# Nanobody variants against a spore coat protein

The target was a spore coat protein from the Terrabacteria group.

Target sequence: MCEKSNNTNECSCLHDLLKEIIRLQKQDNSCCNEDGCDKPYLGPTPSLVCYNTRPLNFYNCQTGALWSIEYTYNGNTSTSTVFRCENLDDCCCTCRILIDNGNNDYTATNQFFTINLNCVSAIKCQPDAYVEIC

Starting nanobody sequence: QGQLVESGGGLVQPGGSLRLSCADAGSSGFRRAVGWYRQAPGKERELVARINAVGKLNYADFVKGRFTISRDNAKSTLYLQMNSLKPEDTAMYYCAKPLFDEDGNPYDYWGQGTRVTVSA

Modelled complex:
Amino acid sequence: MCEKSNNTNECSCLHDLLKEIIRLQKQDNSCCNEDGCDKPYLGPTPSLVCYNTRPLNFYNCQTGALWSIEYTYNGNTSTSTVFRCENLDDCCCTCRILIDNGNNDYTATNQFFTINLNCVSAIKCQPDAYVEIC
Amino acid sequence: QGQLVESGGGLVQPGGSLRLSCADAGSSGFRRAVGWYRQAPGKERELVARINAVGKLNYADFVKGRFTISRDNAKSTLYLQMNSLKPEDTAMYYCAKPLFDEDGNPYDYWGQGTRVTVSA
Repeated sequence: MCEKSNNTNECSCLHDLLKEIIRLQKQDNSCCNEDGCDKPYLGPTPSLVCYNTRPLNFYNCQTGALWSIEYTYNGNTSTSTVFRCENLDDCCCTCRILIDNGNNDYTATNQFFTINLNCVSAIKCQPDAYVEIC
Repeated sequence: QGQLVESGGGLVQPGGSLRLSCADAGSSGFRRAVGWYRQAPGKERELVARINAVGKLNYADFVKGRFTISRDNAKSTLYLQMNSLKPEDTAMYYCAKPLFDEDGNPYDYWGQGTRVTVSA
């Protein structure tokens, strides 16, 4: 639950951080095109790495534990602690659930939840990654 | 969706090599994340190697540089070059690609598999 009336600046540092992360994730990045005439480089694939996601962990303000959310994969229920922040409204962040495949590799879900930043004690940023969002 | 068809399996001596192929007969090719998995008798399927849309590679620890995943999008074909094969590599090998159901839940679409047997 978002408690927007308790302190007008309570989530301001987290809000500003997430706003910038969302902005970076939404930048047009044509380096992800494979074989079209709009390929962003000439010749063989350079050592450049394409990124579109800063995966995040959230820590609960009451318990200090990681937020964990259920998702369904291959008909089975699992949990994840890694998310992509998609939209921010005041202190409410709408997050996409990511599946962590290890080695900075993720599978996106199209399952979302909204977190109240007023109950987040910390955000941990994982290394930037490419996540297929479609 | 088209069918995924694996080939290239067989019987090989320890230390030998095999090249597995996975063709996607009726699809737009392997522009998305796609990978090889294996299942030994009595064990769960496990990841061998995965390549995402931008060429990021993810290998299981047991691979230790012996296998190389690659793809040829013009031929809609995924490959697994397997070198220095060990008896422990004996398994059914499958290719898979992730899809979403109508509710947005991810699931893996699997081929029929190809058998690899490594024995002296």

All structures and changes in binding described here were predicted by computation, and none was measured in the laboratory.

## CDR1, CDR2 and CDR3 contacts

The R32K variant (residues are numbered sequentially along each chain) brought no predicted gain or loss, so the starting design remained the baseline. In the binder's CDR1, R32 rested against target E132, and lysine did the same. Either long, positively charged side chain appeared to suit this acidic neighbor.

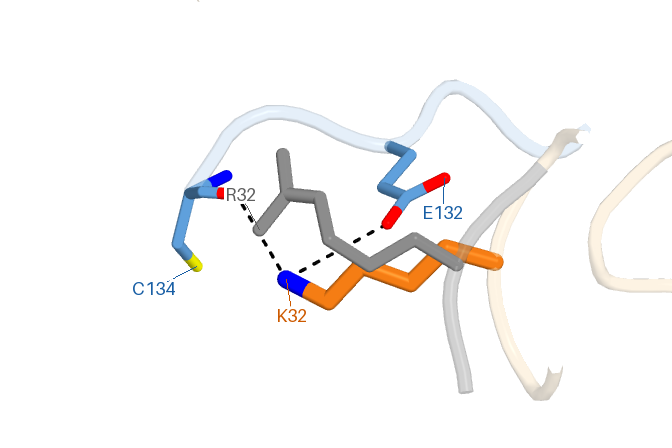
Binder mutation R32K, with the old side chain in gray, the new one in orange, and target residues E132 and C134 in blue. Each close-up shows one of several predicted models, with close polar atoms joined by dashes; the discussion ignores those that don't recur across predictions.

The R50K mutant was expected to bind far less avidly than the baseline and was discarded. In CDR2, R50 formed a salt bridge with target D105 and a hydrogen bond with target T107. With lysine there, the nanobody could not be placed reliably on the target. Lysine kept the charge, which suggested that the site also needed the reach of arginine and its flat guanidinium group, able to donate hydrogen bonds in several directions.

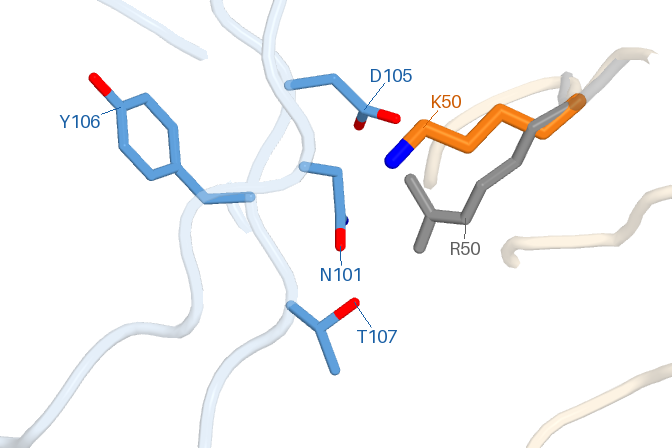
R50K laid onto the baseline pose, with target N101, D105, Y106 and T107.

With P106Q in CDR3, the predicted interaction was about as strong as before, and proline was retained. Binder P106 lay against target Y73 and T109 and shared a backbone hydrogen bond with target N74. Glutamine kept only the Y73 contact and added a hydrogen bond to the backbone of target A108. Nearby, binder F100 parted from A108, and binder G104 and N105 lost their hydrogen bonds to target N110 and Q111, respectively. This stretch of loop seemed able to rearrange at little cost.

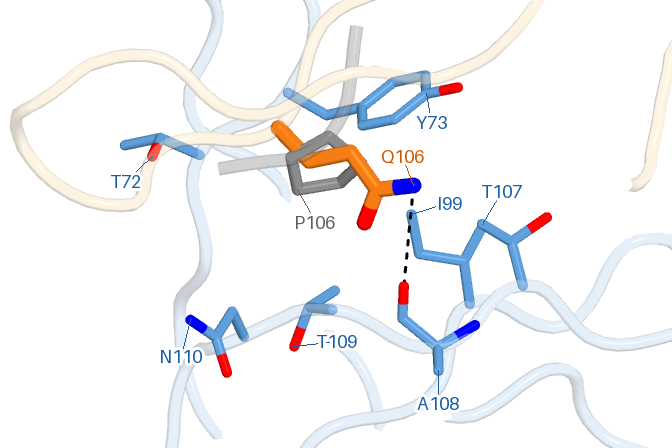
P106Q with target residues including Y73, A108, T109 and N110.

## CDR2 and the target surface around D105

The N52M variant was dropped, as its predicted binding was far worse. Binder N52 only grazed target D105 and Y130, yet methionine left the complex without a dependable model. Such light contacts did not explain the loss, although a longer, nonpolar side chain may have fitted poorly beside the charged D105.

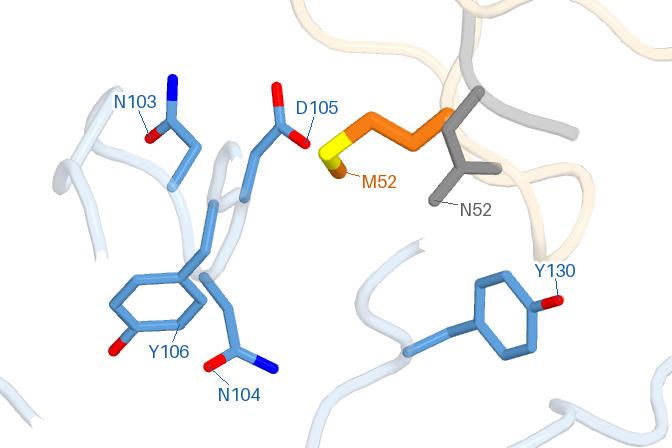
N52M superimposed on the baseline pose, with target residues including N104, D105 and Y130.

The R50K/N52Q mutant was predicted to bind much more weakly than the baseline and was not kept. No trustworthy arrangement emerged to show what became of the bonds from binder R50 to target D105 and T107. Because R50K alone had been very damaging, the effect of lengthening the amide side chain at binder position 52 could not be separated out.

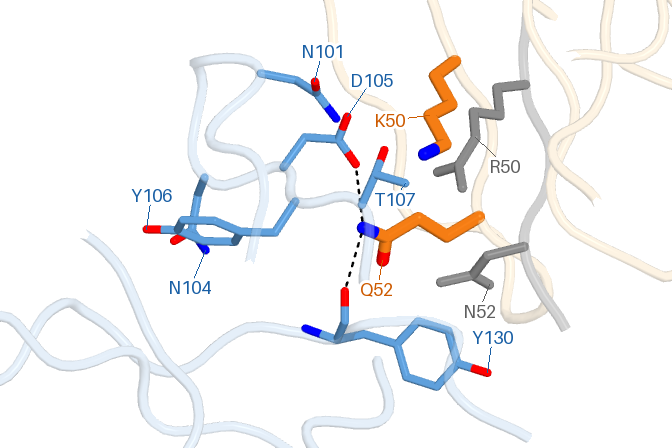
R50K/N52Q with target residues including D105, T107 and Y130.

Due to N58I, the modelled interaction was undermined, and the baseline stood. Binder N58 hydrogen-bonded to the backbone of target N101 and G102, as well as to target N103 and D105. The isoleucine variant had no well-defined binding position. An asparagine amide can both donate and accept hydrogen bonds, whereas the isoleucine side chain can do neither, so the mutation probably dismantled this polar network.

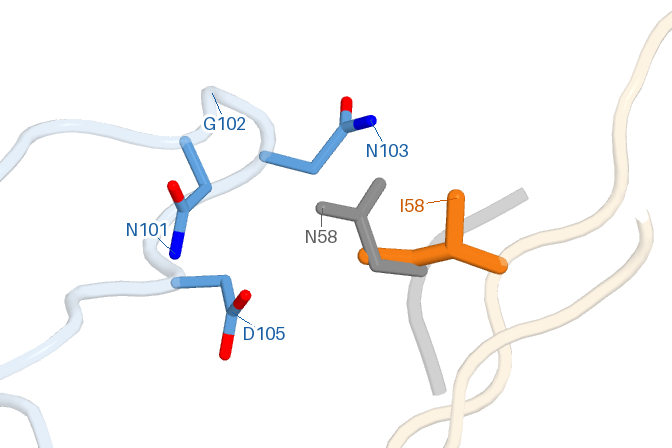
N58I with target N101, G102, N103 and D105.

The R50N variant was rejected, with far poorer computed binding. Its placement on the target was uncertain. Asparagine is polar but uncharged and much shorter than arginine, so it could not replace the salt bridge to target D105 and was unlikely to span the distance to target T107.

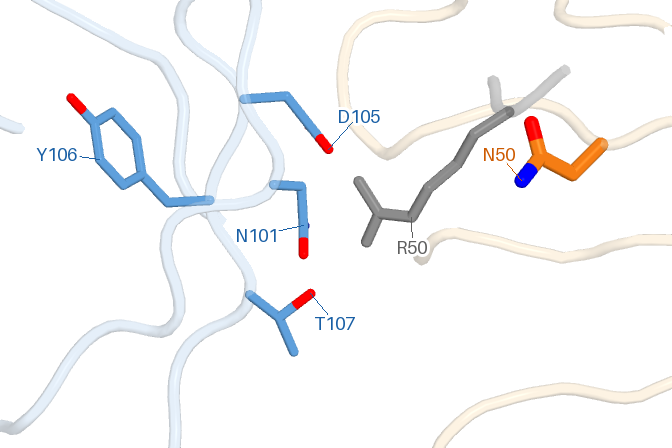
R50N with target N101, D105, Y106 and T107.

## Binder R50 and the CDR3 contact with target Y73 and N74

The R50S/D108L mutant was expected to hold the target far less tightly than the baseline and was set aside. Serine removed the long, charged group that bound target D105 and T107, while leucine removed the CDR3 carboxylate that hydrogen-bonded to target Y73 and N74. The complex was too uncertain for new contacts to be read. Earlier results made R50S the likelier cause, though this pair alone could not establish that.

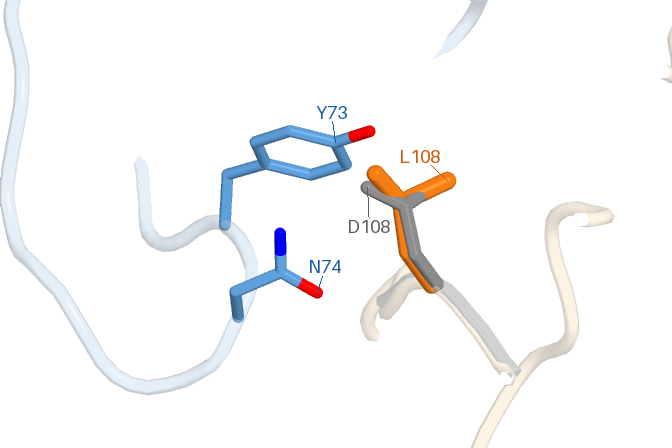
D108L from the double mutant, laid onto the baseline pose with target Y73 and N74.

D108S left the predicted strength of the interaction undisturbed and was not adopted. Serine kept a hydrogen bond to target Y73, and its backbone still bonded to target N74. The side-chain bond to N74 and the close packing of aspartate against both residues were lost, as was the contact between binder N105 and target T72. A negative charge thus seemed unnecessary here.

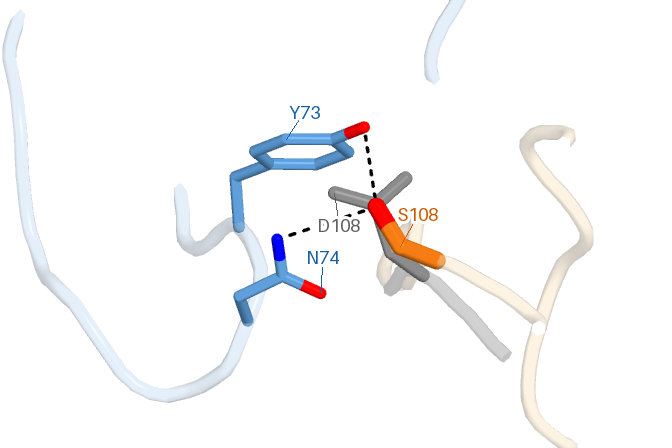
D108S with target Y73 and N74.

The D108L variant showed neither gain nor loss in predicted binding, so aspartate stayed. Leucine gave up the side-chain hydrogen bonds but leaned on target N74 and preserved the backbone bond to it. That bond, common to aspartate, serine and leucine, may explain the tolerance of this position. The result also pointed to R50S as the source of the loss in R50S/D108L.

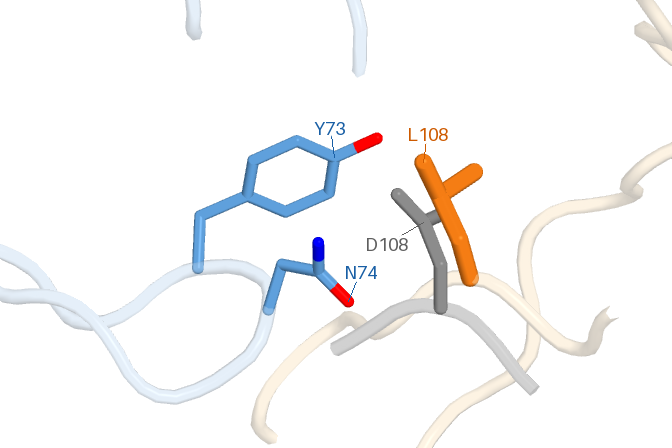
D108L with target Y73 and N74.

## The body of CDR3

The D103Q/P106T mutant was predicted to bind more avidly than the baseline and replaced it. Binder residue 103 made no persistent contact with the target as either aspartate or glutamine. At binder position 106, threonine kept the packing against target Y73 and the backbone bond with N74, exchanged the contact with target T109 for one with I99, and added a backbone-to-backbone bond with target T72. Unlike proline, threonine has a backbone NH available for such pairing. Removing a negative charge near an acidic target might also have helped, however, and neither mutation could be credited alone.

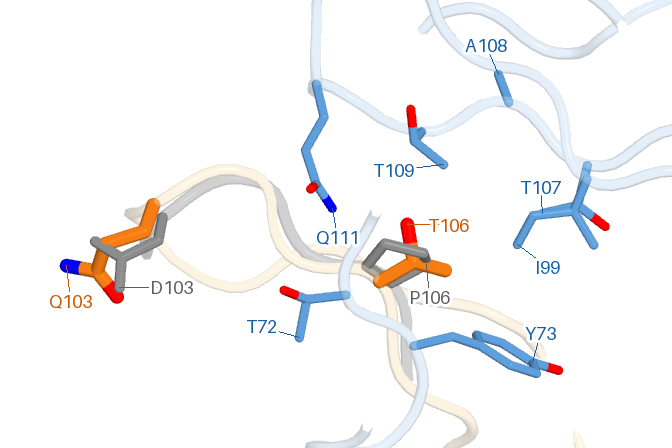
D103Q/P106T with target residues including T72, Y73, I99 and T109.

Due to P98L, the predicted interaction was reinforced, and the baseline became P98L/D103Q/P106T. Binder P98 had touched target T107, whereas leucine lay against target E132. Binder F100 shifted as well, leaving target T109 and N110 for E132 and I133, and binder N105 lost contact with target T72. Replacing the rigid proline may have let the loop settle toward the target's C-terminal end, where leucine and phenylalanine could cover the nonpolar parts of those side chains.

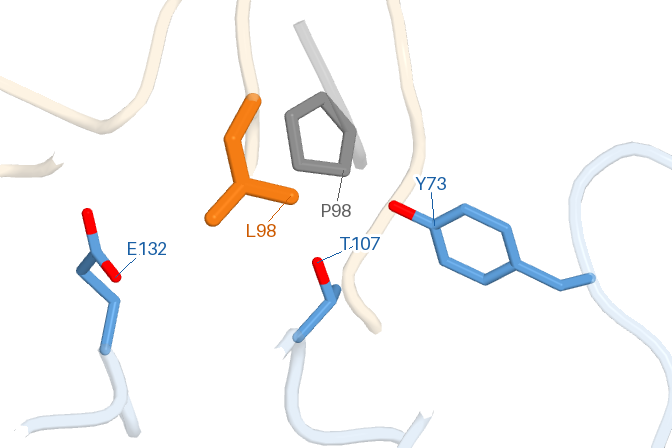
P98L with target Y73, T107 and E132.

The Y107F variant was computed to bind about as well as this baseline and was not carried forward. Binder Y107 only brushed target Y73 and N74, as did phenylalanine, and binder N105 gained a contact with target N110. The tyrosine hydroxyl apparently contributed little at this edge of the interface.

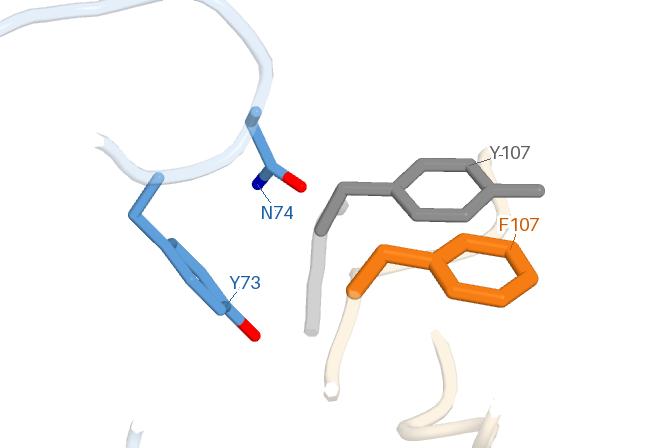
Y107F with target Y73 and N74.

## CDR2 and its neighboring loops

The V54W mutant was expected to bind far more weakly than the baseline, and valine was retained. Binder V54 sat against target C32, C50 and Y130, a largely nonpolar patch. Tryptophan still met C50 and Y130, and touched target C31 in place of C32. Elsewhere, binder A53 lost contact with target E132, and binder D108 lost its hydrogen bond to target Y73 and its backbone bond to N74, although binder N105 came against target N110. These widespread changes suggested that the bulky indole ring displaced the nanobody.

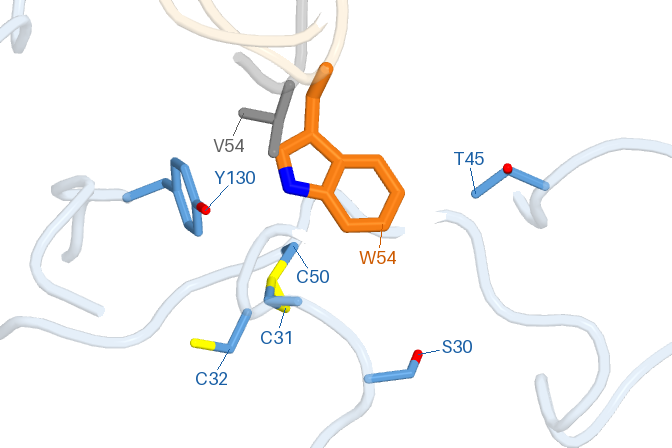
V54W with target residues including C31, C32, C50 and Y130.

With R50L/Q103N, the modelled interaction was severely undermined, and neither mutation was kept. No convincing binding geometry was found. Binder Q103 had only skimmed target N110, whereas binder R50 had packed against and paired with target D105 while bonding to T107. Leucine offered neither charge nor side-chain hydrogen bonds, making R50L the more plausible cause, although it was not tested alone.

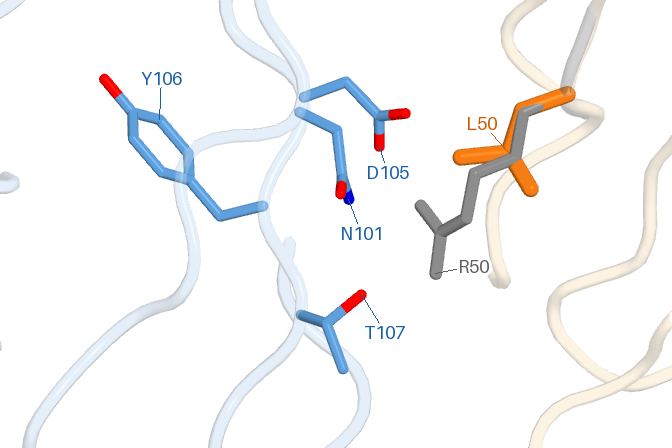
R50L from the double mutant, overlaid on the baseline pose with target N101, D105, Y106 and T107.

The Y59T variant made no appreciable difference to predicted binding, and the baseline was unchanged. Binder Y59 hydrogen-bonded to target N103 through its backbone, and threonine did likewise. A main-chain contact can survive a large change in side chain, which probably explained why the aromatic ring was dispensable.

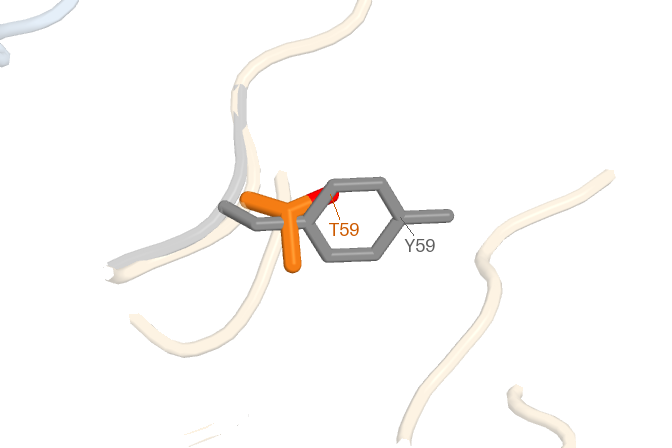
Y59T, with no target residue close enough to be drawn.

## CDR3 position 106 and the margins of CDR1 and CDR2

The T106P mutant was predicted to bind more tightly than the baseline and took its place. By this stage, binder T106 no longer showed its earlier contacts and instead hydrogen-bonded to the backbone of target A108. Restoring proline traded that bond for packing against target Y73 and T109, while binder F100 lost contact with target I133. The proline ring may have stiffened the loop and fitted well against the aromatic Y73. This raised the possibility that D103Q had driven the gain of D103Q/P106T, but the intervening P98L could also have altered which residue suited position 106.

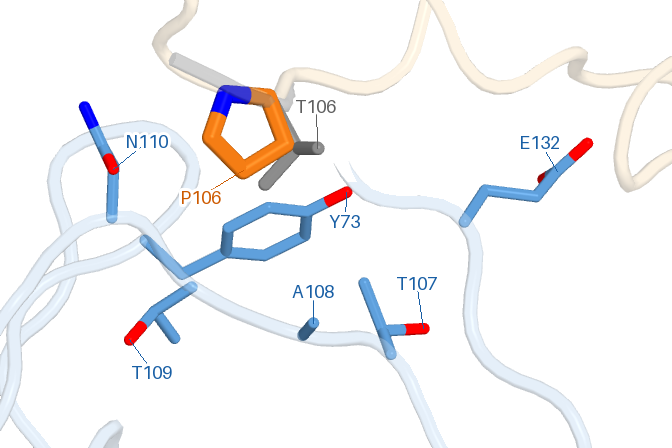
T106P with target residues including Y73, A108 and T109.

Due to R31Y/Y59R, the predicted interaction was greatly weakened, and the pair was discarded. Binder R31 had made only glancing contact with target D35, and binder Y59 had bonded to target N103 through its backbone. The variant could not be positioned with any certainty, and the old contacts did not account for so large a loss. A lost attraction to D35 or a poorly accommodated arginine at position 59 was possible, but neither mutation was examined separately.

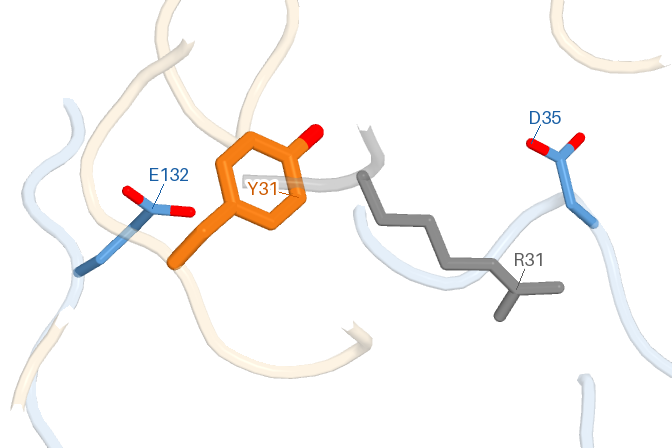
R31Y from the double mutant, laid onto the baseline pose with target D35 and E132.

## The whole interface

The best design carried P98L/D103Q, with position 106 returned to its original proline. It was predicted to bind far better than the starting nanobody, and its interface was modelled with moderate confidence.

Final nanobody sequence: QGQLVESGGGLVQPGGSLRLSCADAGSSGFRRAVGWYRQAPGKERELVARINAVGKLNYADFVKGRFTISRDNAKSTLYLQMNSLKPEDTAMYYCAKLLFDEQGNPYDYWGQGTRVTVSA

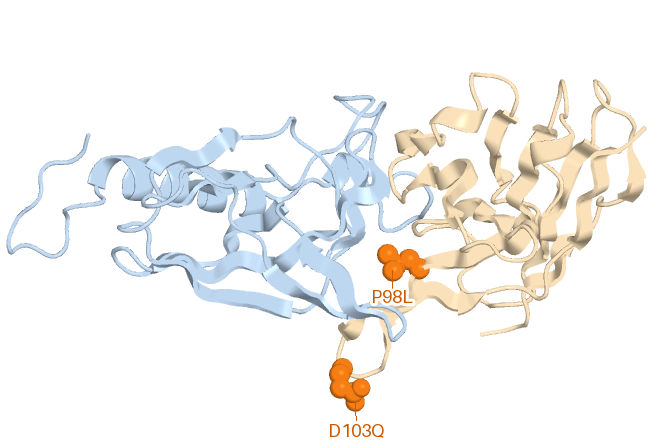
The whole final complex, with the target in pale blue, the binder in pale orange, and the side chains that differ from the start as orange spheres.

The predictions favored a binder anchored by polar CDR2 residues on the target segment from N101 to T107. Arginine at binder position 50 was the clearest preference, since it joined target D105 and T107 and every variant lacking it fared far worse, even with lysine. Asparagine was preferred over isoleucine at binder position 58, where it supported a hydrogen-bond network, and over methionine at position 52. At position 54, the compact valine suited the patch around target C50 and Y130.

In CDR3, the predictions favored leucine at position 98, lying with binder F100 against target E132, and, alongside that leucine, proline at position 106 against target Y73 and T109. Glutamine at binder position 103 accompanied the gains, although its own contribution was never isolated. Binder positions 32, 59, 107 and 108 tolerated the single mutations tried, without benefit. The changes to avoid, according to the predictions, were replacing binder R50, putting nonpolar side chains in place of N52 or N58, introducing a bulky ring at position 54, and combining R31Y with Y59R.